# An antibody Fv against an Oceanithermus antitoxin domain

The target was an Oceanithermus protein containing an antitoxin Xre/MbcA/ParS-like toxin-binding domain, and the sequence used may be only one domain of it. The site lay in its C-terminal half, where helices and neighbouring loops ended in a short tail.

Target sequence: MLTPVKELRSKRGRYDTRRIADYLGIPLKQVAEATRVSRQLLYQHPDAPKAQARAAAIERIIADLQTLYGSPEAVRAWMKTPAPVFGDQTAWEMIRLEPQGLEAVEAYVENLKEGNP

Starting Fv: VH: EVQLQESGPSLVKPSQTLSLTCSVTGDSITSGSWSWIRKFPGNKLEYMGYISKSGYTFYHPSLKSRISITRDTSKNQYYLQLNSVTTEDTATYYCASGRRNVWGAGTTVTVSS VL: DIVLTQSPATLSVTPGDSVSLSCRASQSVGRLLHWYQQKSHESPRLLIKYASERLSGIPSRFSGSGSGTDFTLSINSVETEDFGMYFCQQSSLQPFTFGGGTKLEIK

A model of the two together, with the target as the first chain:
């Protein structure tokens, strides 16, 4: 298993979107949707500057979930399991498809990190 | 030391709006997430929702059509508004911080004619 | 919603007894399960977070264990100040939910 958060954050703050795709077990097309860039751009430039802000946010979510759940398998399942709080979409669908979905998932995970209430 | 204090009416009539204030001292309202929880007669707890440090809100699905949680950072307060109350909304209402593991003392609200 | 079922509903014990309180989740919550104590006329108090992490200031006679769906709060040698209600709560999936509680009372 790769530890993409550790490796992606080690140099100049650049994030490699192929590592997000590999970690989550999803097509690069979906990462392009999540980072709001074309698939062709990411094929040629996985660390494209235009993808960096959203890639960084996705990596923070993954890192936080790894801390909370303790295994990559649990993190992947969490990202891909429909939830009523997301209108029966998955967190990954929220990030990819909803205009404010990344922010909603970030806020949800921040609340998980604080424990409860 | 972080303290949370609920304030608002103790009696509300059916169909009215319940409005509560949580006043926070010892921490900034923008430093974490702030929650509303209620305890019904019979010791049943319900997590109503929260407002995140970025201002995003999450609500219990059964309350989503009639609940609102807001904040005023200049007053360091956050608020609960629950519309169209019924006697089933009679409960003790708590504000709480997960980050600080602190709850307010609670305020009992009775919904009655 | 994730349902948390606590058992027993009531435990009657003498100070000095050791007890275990059960919380079962209707689906896995991983380790995102927390335990609260609520004494009469007080607000809830967090004892254990993340199944087993005791908060600072909580006596060492309290411990938590479990993961997934089955969780236990153990109290070694119950003291008179321990009587009251105990609730489990999950933060794995919104809406966050509480168990129905276990009342710990003096025999």
């Amino acid at each position: 298993m790769l530890t993409p958060v550790k490796e992606l954050r080690s140099k100049r703050g650049r994030y490699d979107t192929r590592r997000i795709a590999d970690y989550l077990g999803i097509p690069l097309k979906q990462v392009a949707e999540a980072t709001r860039v074309s698939r062709q751009l990411l094929y040629q430039h996985p660390d494209a500057p235009k993808a960096q802000a959203r890639a960084a946010a996705i990596e923070r979510i993954i890192a936080d979930l790894q801390t909370l759940y303790g295994s990559p398998e649990a993190v992947r399942a969490w990202m891909k399991t429909p939830a009523p709080v997301f209108g029966d979409q998955t967190a990954w669908e929220m990030i990819r498809l909803e205009p404010q979905g990344l922010e909603a998932v970030e806020a949800y995970v921040e609340n998980l990190k604080e424990g409860n209430p | 030391e972080v303290q949370l204090q609920e304030s608002g009416p103790s009696l509300v009539k059916p169909s009215q709006t319940l409005s509560l204030t949580c006043s926070v001292t010892g921490d900034s309202i923008t430093s974490g997430s702030w929650s509303w929880i209620r305890k019904f007669p019979g010791n049943k707890l319900e997590y109503m929702g929260y407002i995140s440090k970025s201002g995003y809100t999450f609500y219990h699905p059964s309350l989503k059509s009639r609940i609102s949680i807001t904040r005023d950072t200049s007053k360091n307060q956050y608020y609960l508004q629950l519309n169209s109350v019924t006697t089933e909304d009679t409960a003790t209402y708590y504000c709480a911080s997960g980050r600080r593991n602190v709850w307010g003392a609670g305020t009992t609200v009775t919904v009655s004619s | 919603d994730i349902v948390l079922t606590q058992s027993p509903a009531t435990l009657s014990v003498t100070p000095g007894d050791s007890v275990s309180l059960s919380c079962r989740a209707s689906q896995s919550v991983g380790r995102l399960l927390h335990w609260y104590q609520q004494k009469s006329h007080e607000s809830p108090r967090l004892l254990i977070k993340y199944a087993s992490e005791r908060l600072s200031g909580i006596p060492s006679r309290f411990s938590g264990s479990g993961s997934g769906t089955d969780f236990t709060l153990s109290i070694n040698s119950v003291e008179t100040e321990d009587f009251g209600m105990y609730f489990c709560q999950q933060s794995s999936l919104q809406p966050f939910t509480f168990g129905g509680g276990t009342k710990l009372e003096i025999k």

Binder residues carry the prefix H: or L: for the heavy or light chain, and unprefixed residues belong to the target. Numbering runs sequentially along each chain, not by an antibody scheme. All structures and binding effects came from computation, not from measurement.

At the outset, heavy-chain aromatics lay along the target's last helix, from Ala104 to Asn111. The light chain met Leu68, Tyr69, Tyr108 and Leu112, and both chains held the tail, which ended at Pro117. Each mutant was compared with the parent, the best design up to that point.

## The last helix and the tail

When H:Tyr50Met and H:Arg99Ser were introduced, the predicted verdict for binding was no change. Methionine took over the ring's contact with Asn111 in CDR-H2, and serine still met Glu114 from CDR-H3. The arginine had made no salt bridge there, which may explain why its charge was dispensable. The parent was kept.

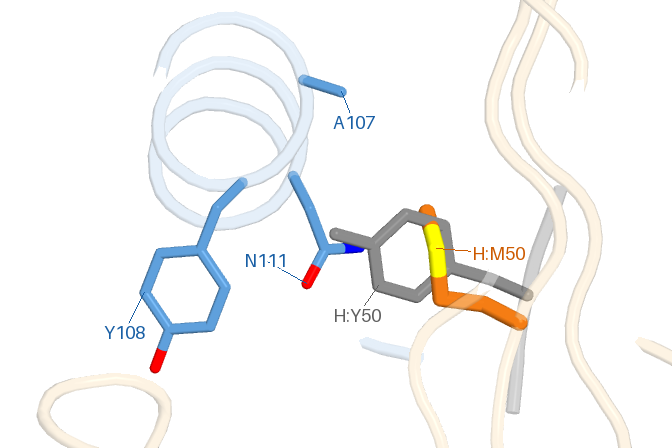
H:Tyr50Met beside Ala107, Tyr108 and Asn111, with the old side chain in gray, the new one in orange and target residues in blue. The close-ups each come from a single predicted structure, whose polar contacts are dashed; the discussion ignores those that don't recur across predictions.

L:Gln94Gly with L:Phe96Tyr, both in CDR-L3, probably improved binding a great deal, according to the prediction. Glycine gave up glutamine's packing against Val85 and Tyr108 but kept the backbone hydrogen bond to Tyr108. The tyrosine retained Leu112, exchanged Asn116 for Tyr108 and added a hydrogen bond to Asn111. The new bond or a less crowded, more pliable loop could have helped, but this mutant did not separate them. It became the parent.

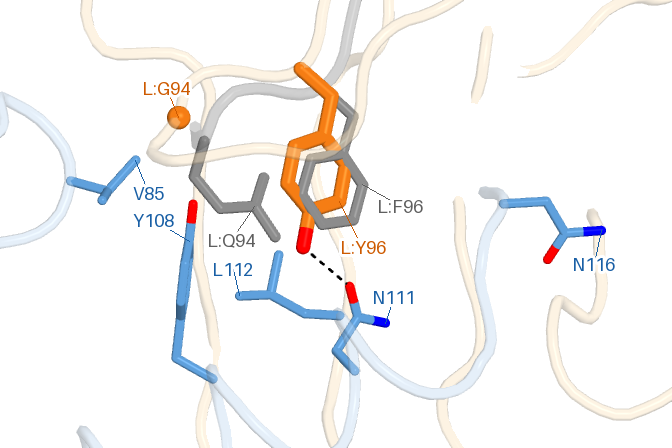
L:Phe96Tyr and L:Gln94Gly with Val85, Tyr108, Asn111, Leu112 and Asn116.

H:Ala96Ser with L:Tyr50Arg made predicted binding weaker. In CDR-L2, the tyrosine had rested against Leu68 and hydrogen-bonded to the backbone of Leu112, Lys113 and Gly115; arginine kept only the Lys113 bond. Serine in CDR-H3 only grazed Pro117, against which alanine had packed. Although L:Gln89 gained contact with that proline, H:Ser33 and H:Ser35 lost backbone-mediated bonds to the tail. A looser hold on the tail was the likely cost, and both mutations were dropped.

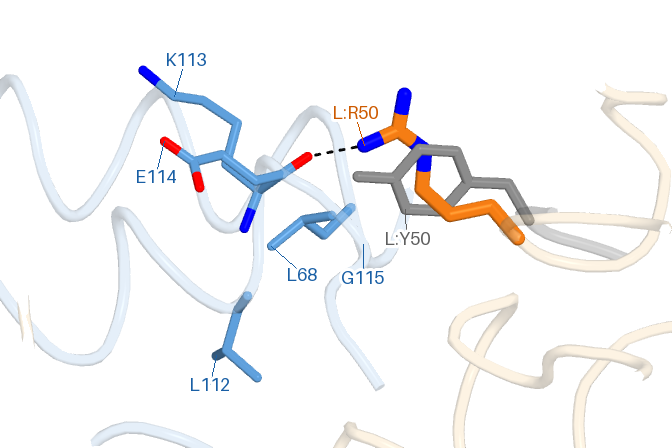
L:Tyr50Arg with Leu68 and the stretch from Leu112 to Gly115.

## The helical face and the Leu68–Tyr69 corner

With H:Tyr56His and L:Gln89Ser in place, the computed verdict was no change. Histidine in CDR-H2 lost tyrosine's hydrogen bond to Gln100 but still covered Glu103, Ala104 and Ala107, suggesting that a flat ring was enough. Position L:89 in CDR-L3 was marginal to the tail before and after, while H:Ser35 lost its hold on Pro117. The parent stood.

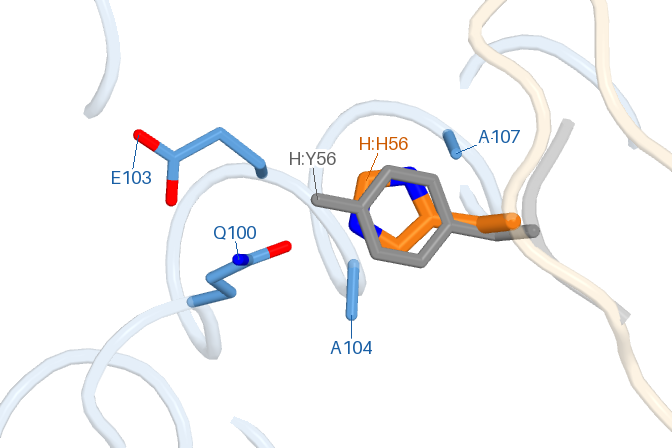
H:Tyr56His with Gln100, Glu103, Ala104 and Ala107.

H:Gly32Ala with L:Leu32Lys was predicted to impair binding severely. Position H:32 in CDR-H1 only brushed Glu114 in either form. In CDR-L1, however, leucine had nestled against Leu68 and Tyr69, whereas lysine scarcely reached Leu68. H:Ser35 and H:Ile37 also lost Pro117, though L:Gln89 gained it. A charge at a hydrophobic corner was a plausible cause, but the alanine could not be excluded. Neither was retained.

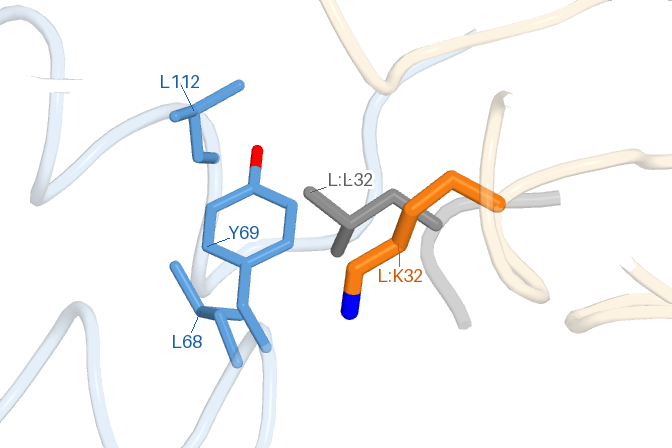
L:Leu32Lys with Leu68, Tyr69 and Leu112.

H:Gly98Glu with L:Gly94Ala made modelled binding far weaker. The CDR-H3 glycine had skirted Glu114, Asn116 and Pro117, and the CDR-L3 glycine had bonded to Tyr108 through its backbone. No reliable complex emerged, so new contacts could not be read. Glutamate might have crowded the tail or repelled Glu114, and alanine might have restricted its loop. Both glycines stayed.

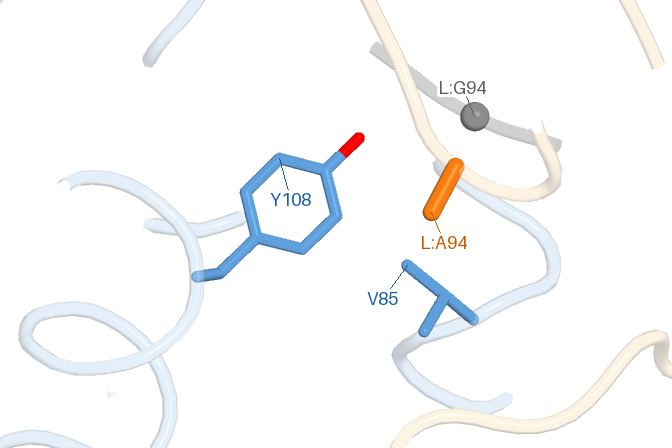
L:Gly94Ala with Val85 and Tyr108.

When H:Tyr56Asn and L:Val29Ile were introduced, the predicted verdict was severe impairment. Tyrosine had spanned the helix from Gln100 to Ala107, while the CDR-L1 valine had only skimmed Tyr69. This mutant could not be placed dependably either. Asparagine lacked the ring that tyrosine and histidine shared, and isoleucine added bulk within its loop; either might have been responsible. The pair was discarded.

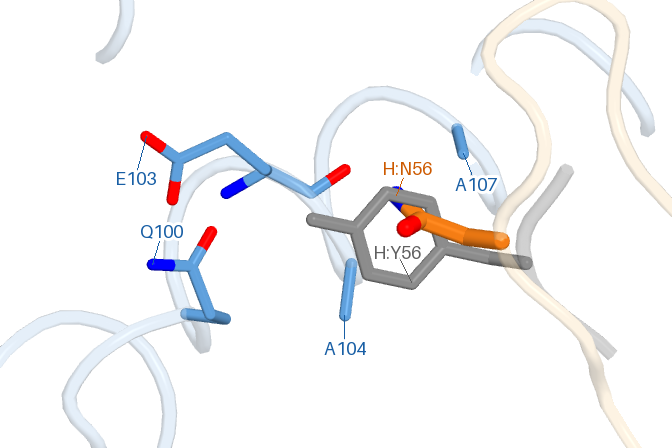
H:Tyr56Asn with Gln100, Glu103, Ala104 and Ala107.

H:Phe58Tyr with L:Ser91Thr probably impaired binding greatly, as modelled. The CDR-H2 phenylalanine had sat against Ala104, Ala107 and Tyr108, and the CDR-L3 serine had been just within reach of Leu112. The mutant's position on the target was too uncertain for contacts to explain the result. An added hydroxyl or a branch near the backbone may have fitted poorly. The parent remained.

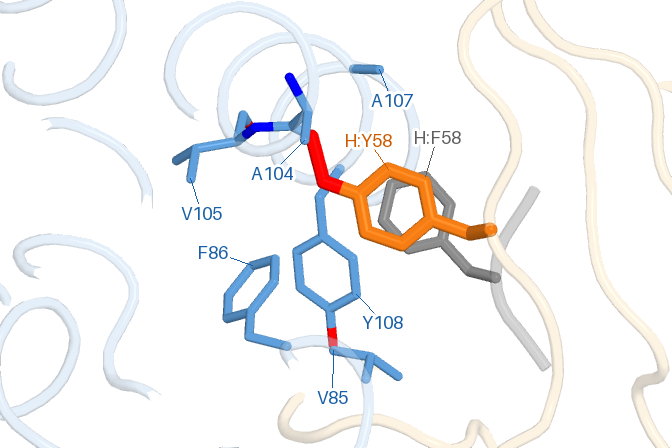
H:Phe58Tyr with Val85, Phe86, Ala104, Val105, Ala107 and Tyr108.

H:Tyr56Phe with L:Val29Gly made predicted binding stronger. Phenylalanine replaced the hydrogen bond to Gln100 with packing and still covered Glu103, Ala104 and Ala107, whose small alanine side chains suited a flat ring. Glycine remained at the edge of Tyr69, and L:Leu93 gained contact with Phe86. The glycine may have let the light-chain loops settle differently, though neither mutation was tested alone. This mutant became the parent.

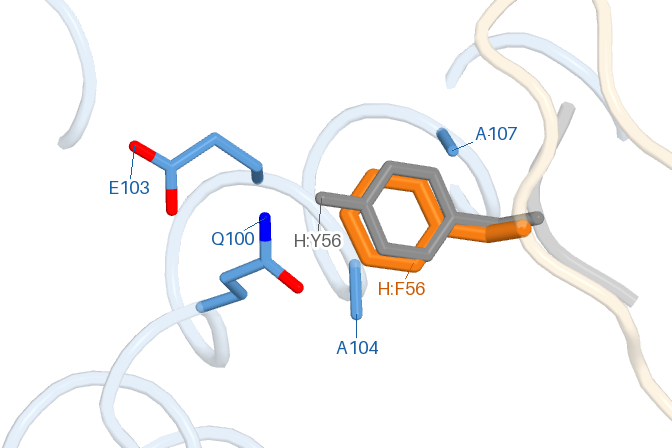
H:Tyr56Phe with Gln100, Glu103, Ala104 and Ala107.

## CDR-L1 and the surrounding loops

With L:Gly30Leu and L:Arg31Leu introduced, the computed verdict was improvement. Gly30 of the light chain had made no stable contact, but L:Leu30 reached a hydrophobic patch of Tyr69, Ala74, Ala77 and Trp78, and its backbone bonded to Tyr69. Position L:31 stayed peripheral, shifting from Thr67 and Leu68 to Tyr69. L:Leu32 gained Leu112 and H:Ser33 gained a bond to Glu114, while the L:Leu93–Phe86 contact and L:Gly94–Tyr108 bond disappeared. The gain may have reflected this wider resettling as well as the new patch. Both leucines were carried forward.

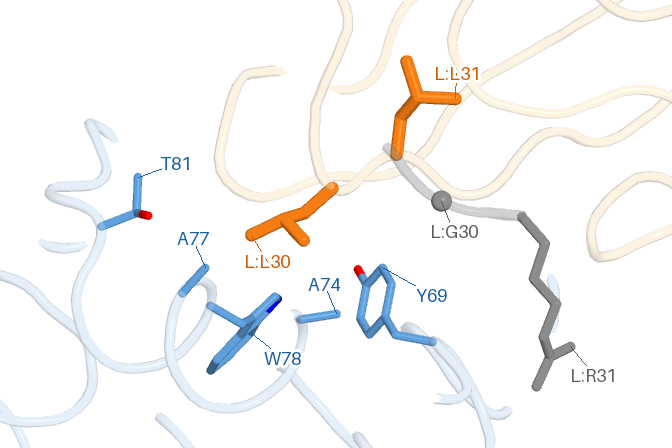
L:Gly30Leu and L:Arg31Leu with Tyr69, Ala74, Ala77, Trp78 and Thr81, the old binder being laid onto the new pose.

H:Tyr50Phe with H:Phe58Asn probably made no difference to predicted binding. H:Phe50 added Ala107 and Tyr108 to its Asn111 contact. H:Asn58 left Ala104 and Ala107 but kept Tyr108 and bonded to the Val85 backbone, as did L:Leu93. H:Ser52 and H:Lys53 gained packing on the helix, while H:Phe56 lost Ala107. The exchanges apparently balanced, and the parent was kept.

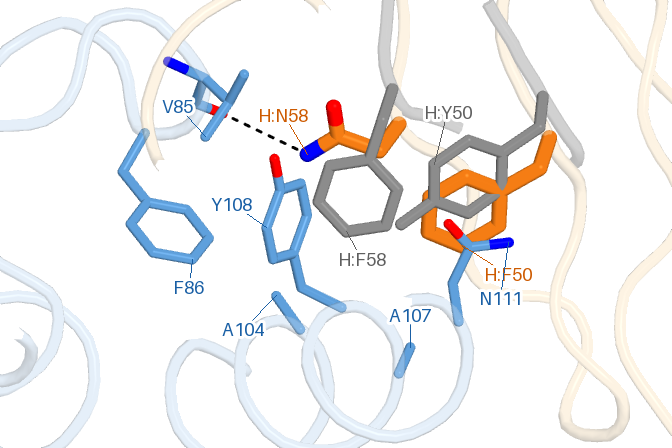
H:Phe58Asn and H:Tyr50Phe with Val85, Phe86, Ala104, Ala107, Tyr108 and Asn111.

L:Ala51His with L:Leu55Ala left modelled binding essentially the same. Neither CDR-L2 position made lasting contact with the target before or after, which presumably explained the indifference. Neither mutation was adopted.

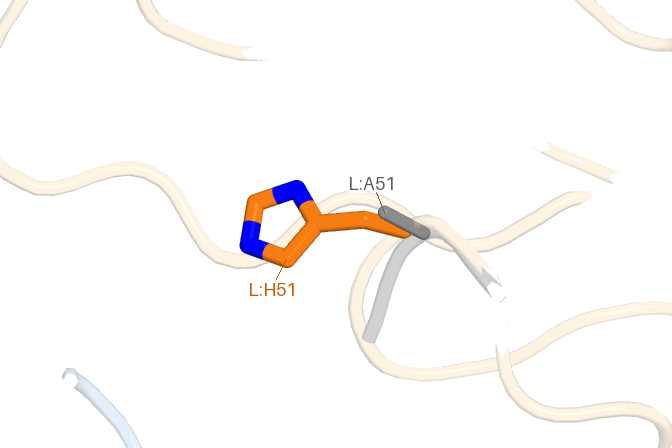
L:Ala51His, with no target residue near enough to be drawn.

## The tail pocket and the hydrophobic rim

When H:Ala96Val and L:Ser91His were introduced, the predicted verdict was no change. Valine maintained the nonpolar contact with Pro117. Serine had hydrogen-bonded to Asn116; histidine bonded to its backbone and leaned against both it and Leu112. H:Gly98 also gained a backbone bond to Asn116. Position L:91 thus accepted a larger side chain, so bulk alone was unlikely to explain the earlier threonine mutant. The extra contacts brought no computed advantage, and the parent stood.

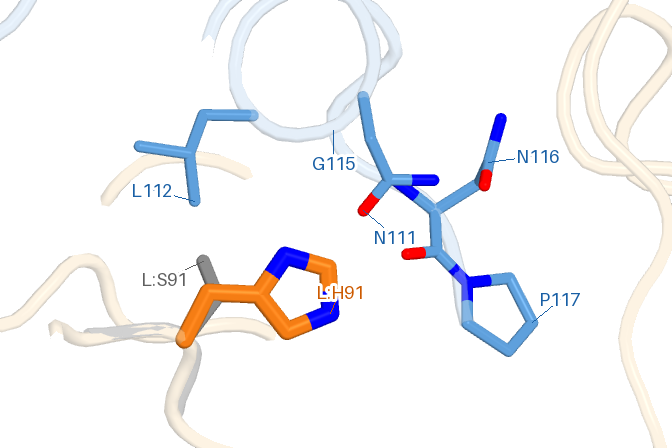
L:Ser91His with Asn111, Leu112, Gly115, Asn116 and Pro117.

L:Leu32Ile with L:Ser92Asp was expected to make little difference to binding. Isoleucine preserved the contacts with Leu68, Tyr69 and Leu112, consistent with a preference for aliphatic side chains here. The bond from CDR-L3 position L:92 to Tyr108 used the binder's backbone and survived. L:Tyr50 lost its Leu112 bond, while L:Tyr36 gained one to Gly115 and H:Ser35 regained Pro117. The pair was set aside.

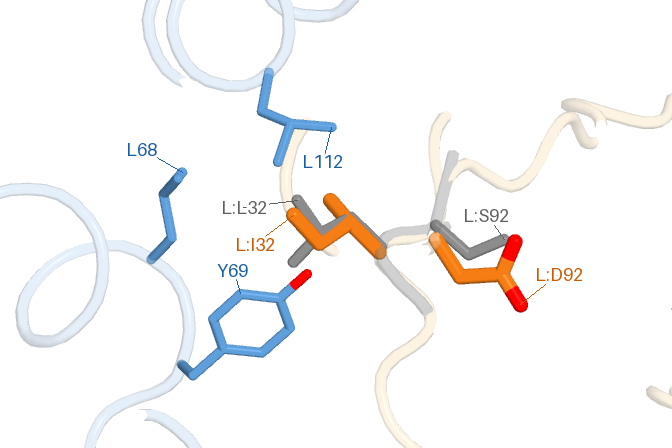
L:Leu32Ile and L:Ser92Asp with Leu68, Tyr69 and Leu112.

H:Phe56His with L:Leu30Asp made predicted binding no different. Histidine lost Gln100 but again covered Glu103, Ala104 and Ala107. Aspartate gave up Ala74 and Ala77 yet kept Tyr69, Trp78 and the backbone bond. That a charged residue was tolerated suggested that those retained contacts mattered more than filling the whole hydrophobic patch. The parent was retained.

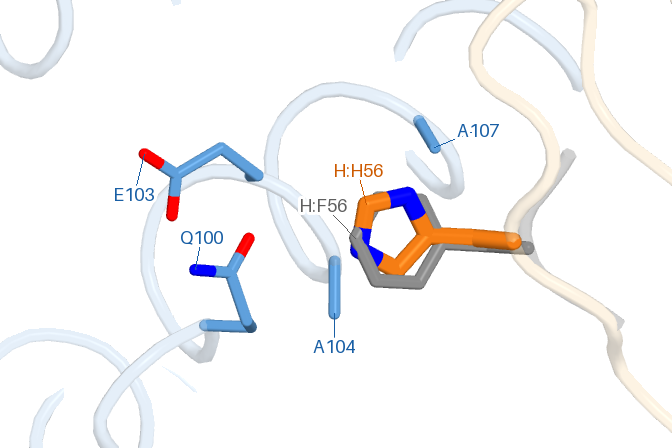
H:Phe56His with Gln100, Glu103, Ala104 and Ala107.

## The periphery and CDR-L3

With H:Tyr59Phe and L:Leu31Ile in place, the computed verdict was no change. The CDR-H2 residue lost a glancing contact with Val85, and isoleucine, like leucine, only brushed Tyr69. Both seemed too peripheral to matter, and neither was kept.

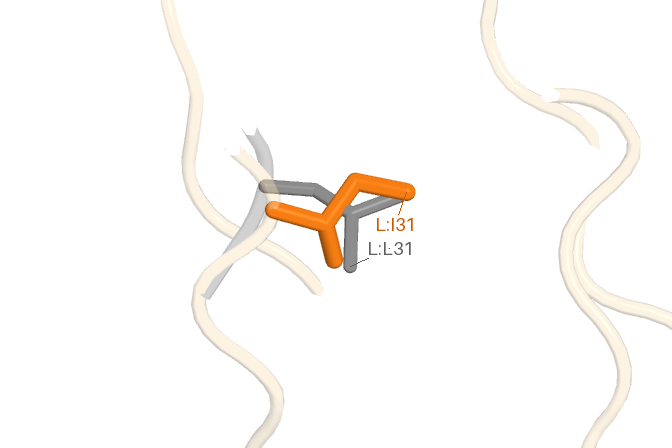
L:Leu31Ile, with no target residue within drawing distance.

L:Leu31Phe with L:Tyr96Phe probably left binding unchanged, by the prediction. The ring at L:31 came no more firmly against Tyr69. L:Phe96 held Tyr108 and Leu112 but lost Asn116 and the bond to Asn111, and H:Ser33 lost a bond to Glu114. The hydroxyl at L:96 therefore appeared dispensable in this setting. The parent remained.

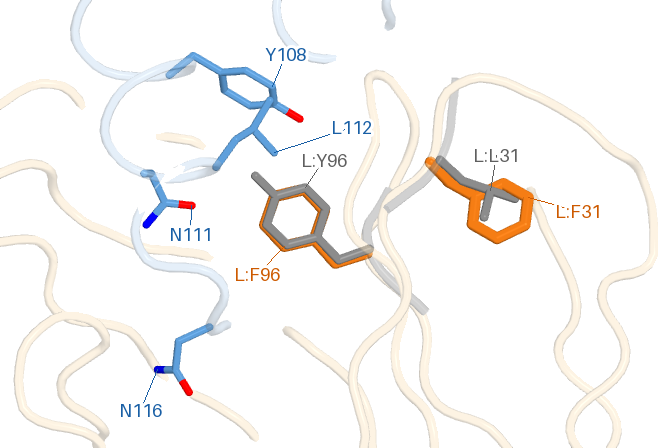
L:Tyr96Phe and L:Leu31Phe with Tyr108, Asn111, Leu112 and Asn116.

L:Leu32Ile with L:Tyr96Phe made modelled binding no different. Isoleucine kept Leu68 and Tyr69 but lost Leu112, and phenylalanine retained all of tyrosine's packing without the Asn111 bond. H:Ser33 and L:Tyr50 lost bonds to Glu114 and Leu112 respectively, while L:Tyr36 gained one to Gly115. This repeated tolerance hinted that L:Gln94Gly had contributed more than the hydroxyl to the earlier gain, although it was never isolated. The parent was kept.

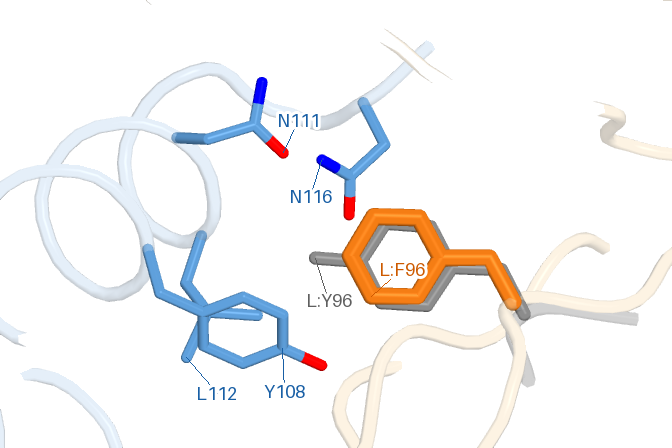
L:Tyr96Phe with Tyr108, Asn111, Leu112 and Asn116.

## The assembled interface

The best design carried H:Tyr56Phe, L:Val29Gly, L:Gly30Leu, L:Arg31Leu, L:Gln94Gly and L:Phe96Tyr. It was predicted to bind far better than the starting Fv, with a confidently modelled interface.

Final Fv: VH: EVQLQESGPSLVKPSQTLSLTCSVTGDSITSGSWSWIRKFPGNKLEYMGYISKSGFTFYHPSLKSRISITRDTSKNQYYLQLNSVTTEDTATYYCASGRRNVWGAGTTVTVSS VL: DIVLTQSPATLSVTPGDSVSLSCRASQSGLLLLHWYQQKSHESPRLLIKYASERLSGIPSRFSGSGSGTDFTLSINSVETEDFGMYFCQQSSLGPYTFGGGTKLEIK

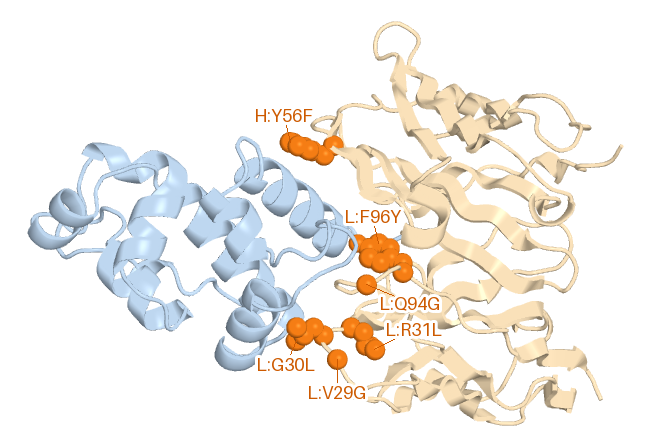
The whole final complex, with the target in pale blue, the binder in pale orange and side chains that differ from the start as orange spheres.

Along the last helix, the predictions favored a flat ring at H:56 over Ala104 and Ala107, and phenylalanine or tyrosine at L:96 against Tyr108 and Leu112. H:Phe58 added to this cover, though asparagine served alongside H:Phe50. At the Leu68–Tyr69 corner they favored an aliphatic residue at L:32, and at L:30 a side chain reaching Tyr69 and Trp78, such as leucine. For the tail, they favored L:Tyr50 bonding to the target's backbone and a small nonpolar residue at H:96, which enclosed Pro117 with H:Ile37, H:Tyr47, H:Trp103 and L:Tyr36. Glycine at L:29 and L:94 accompanied predicted gains.

The combinations to avoid, on these predictions, put a positive charge at L:32 or L:50, serine at H:96, asparagine at H:56, tyrosine at H:58, threonine at L:91 or isoleucine at L:29, or replaced the glycines at H:32, H:98 and L:94. Because the mutations came in pairs, each of these remained a suspect and not an established cause.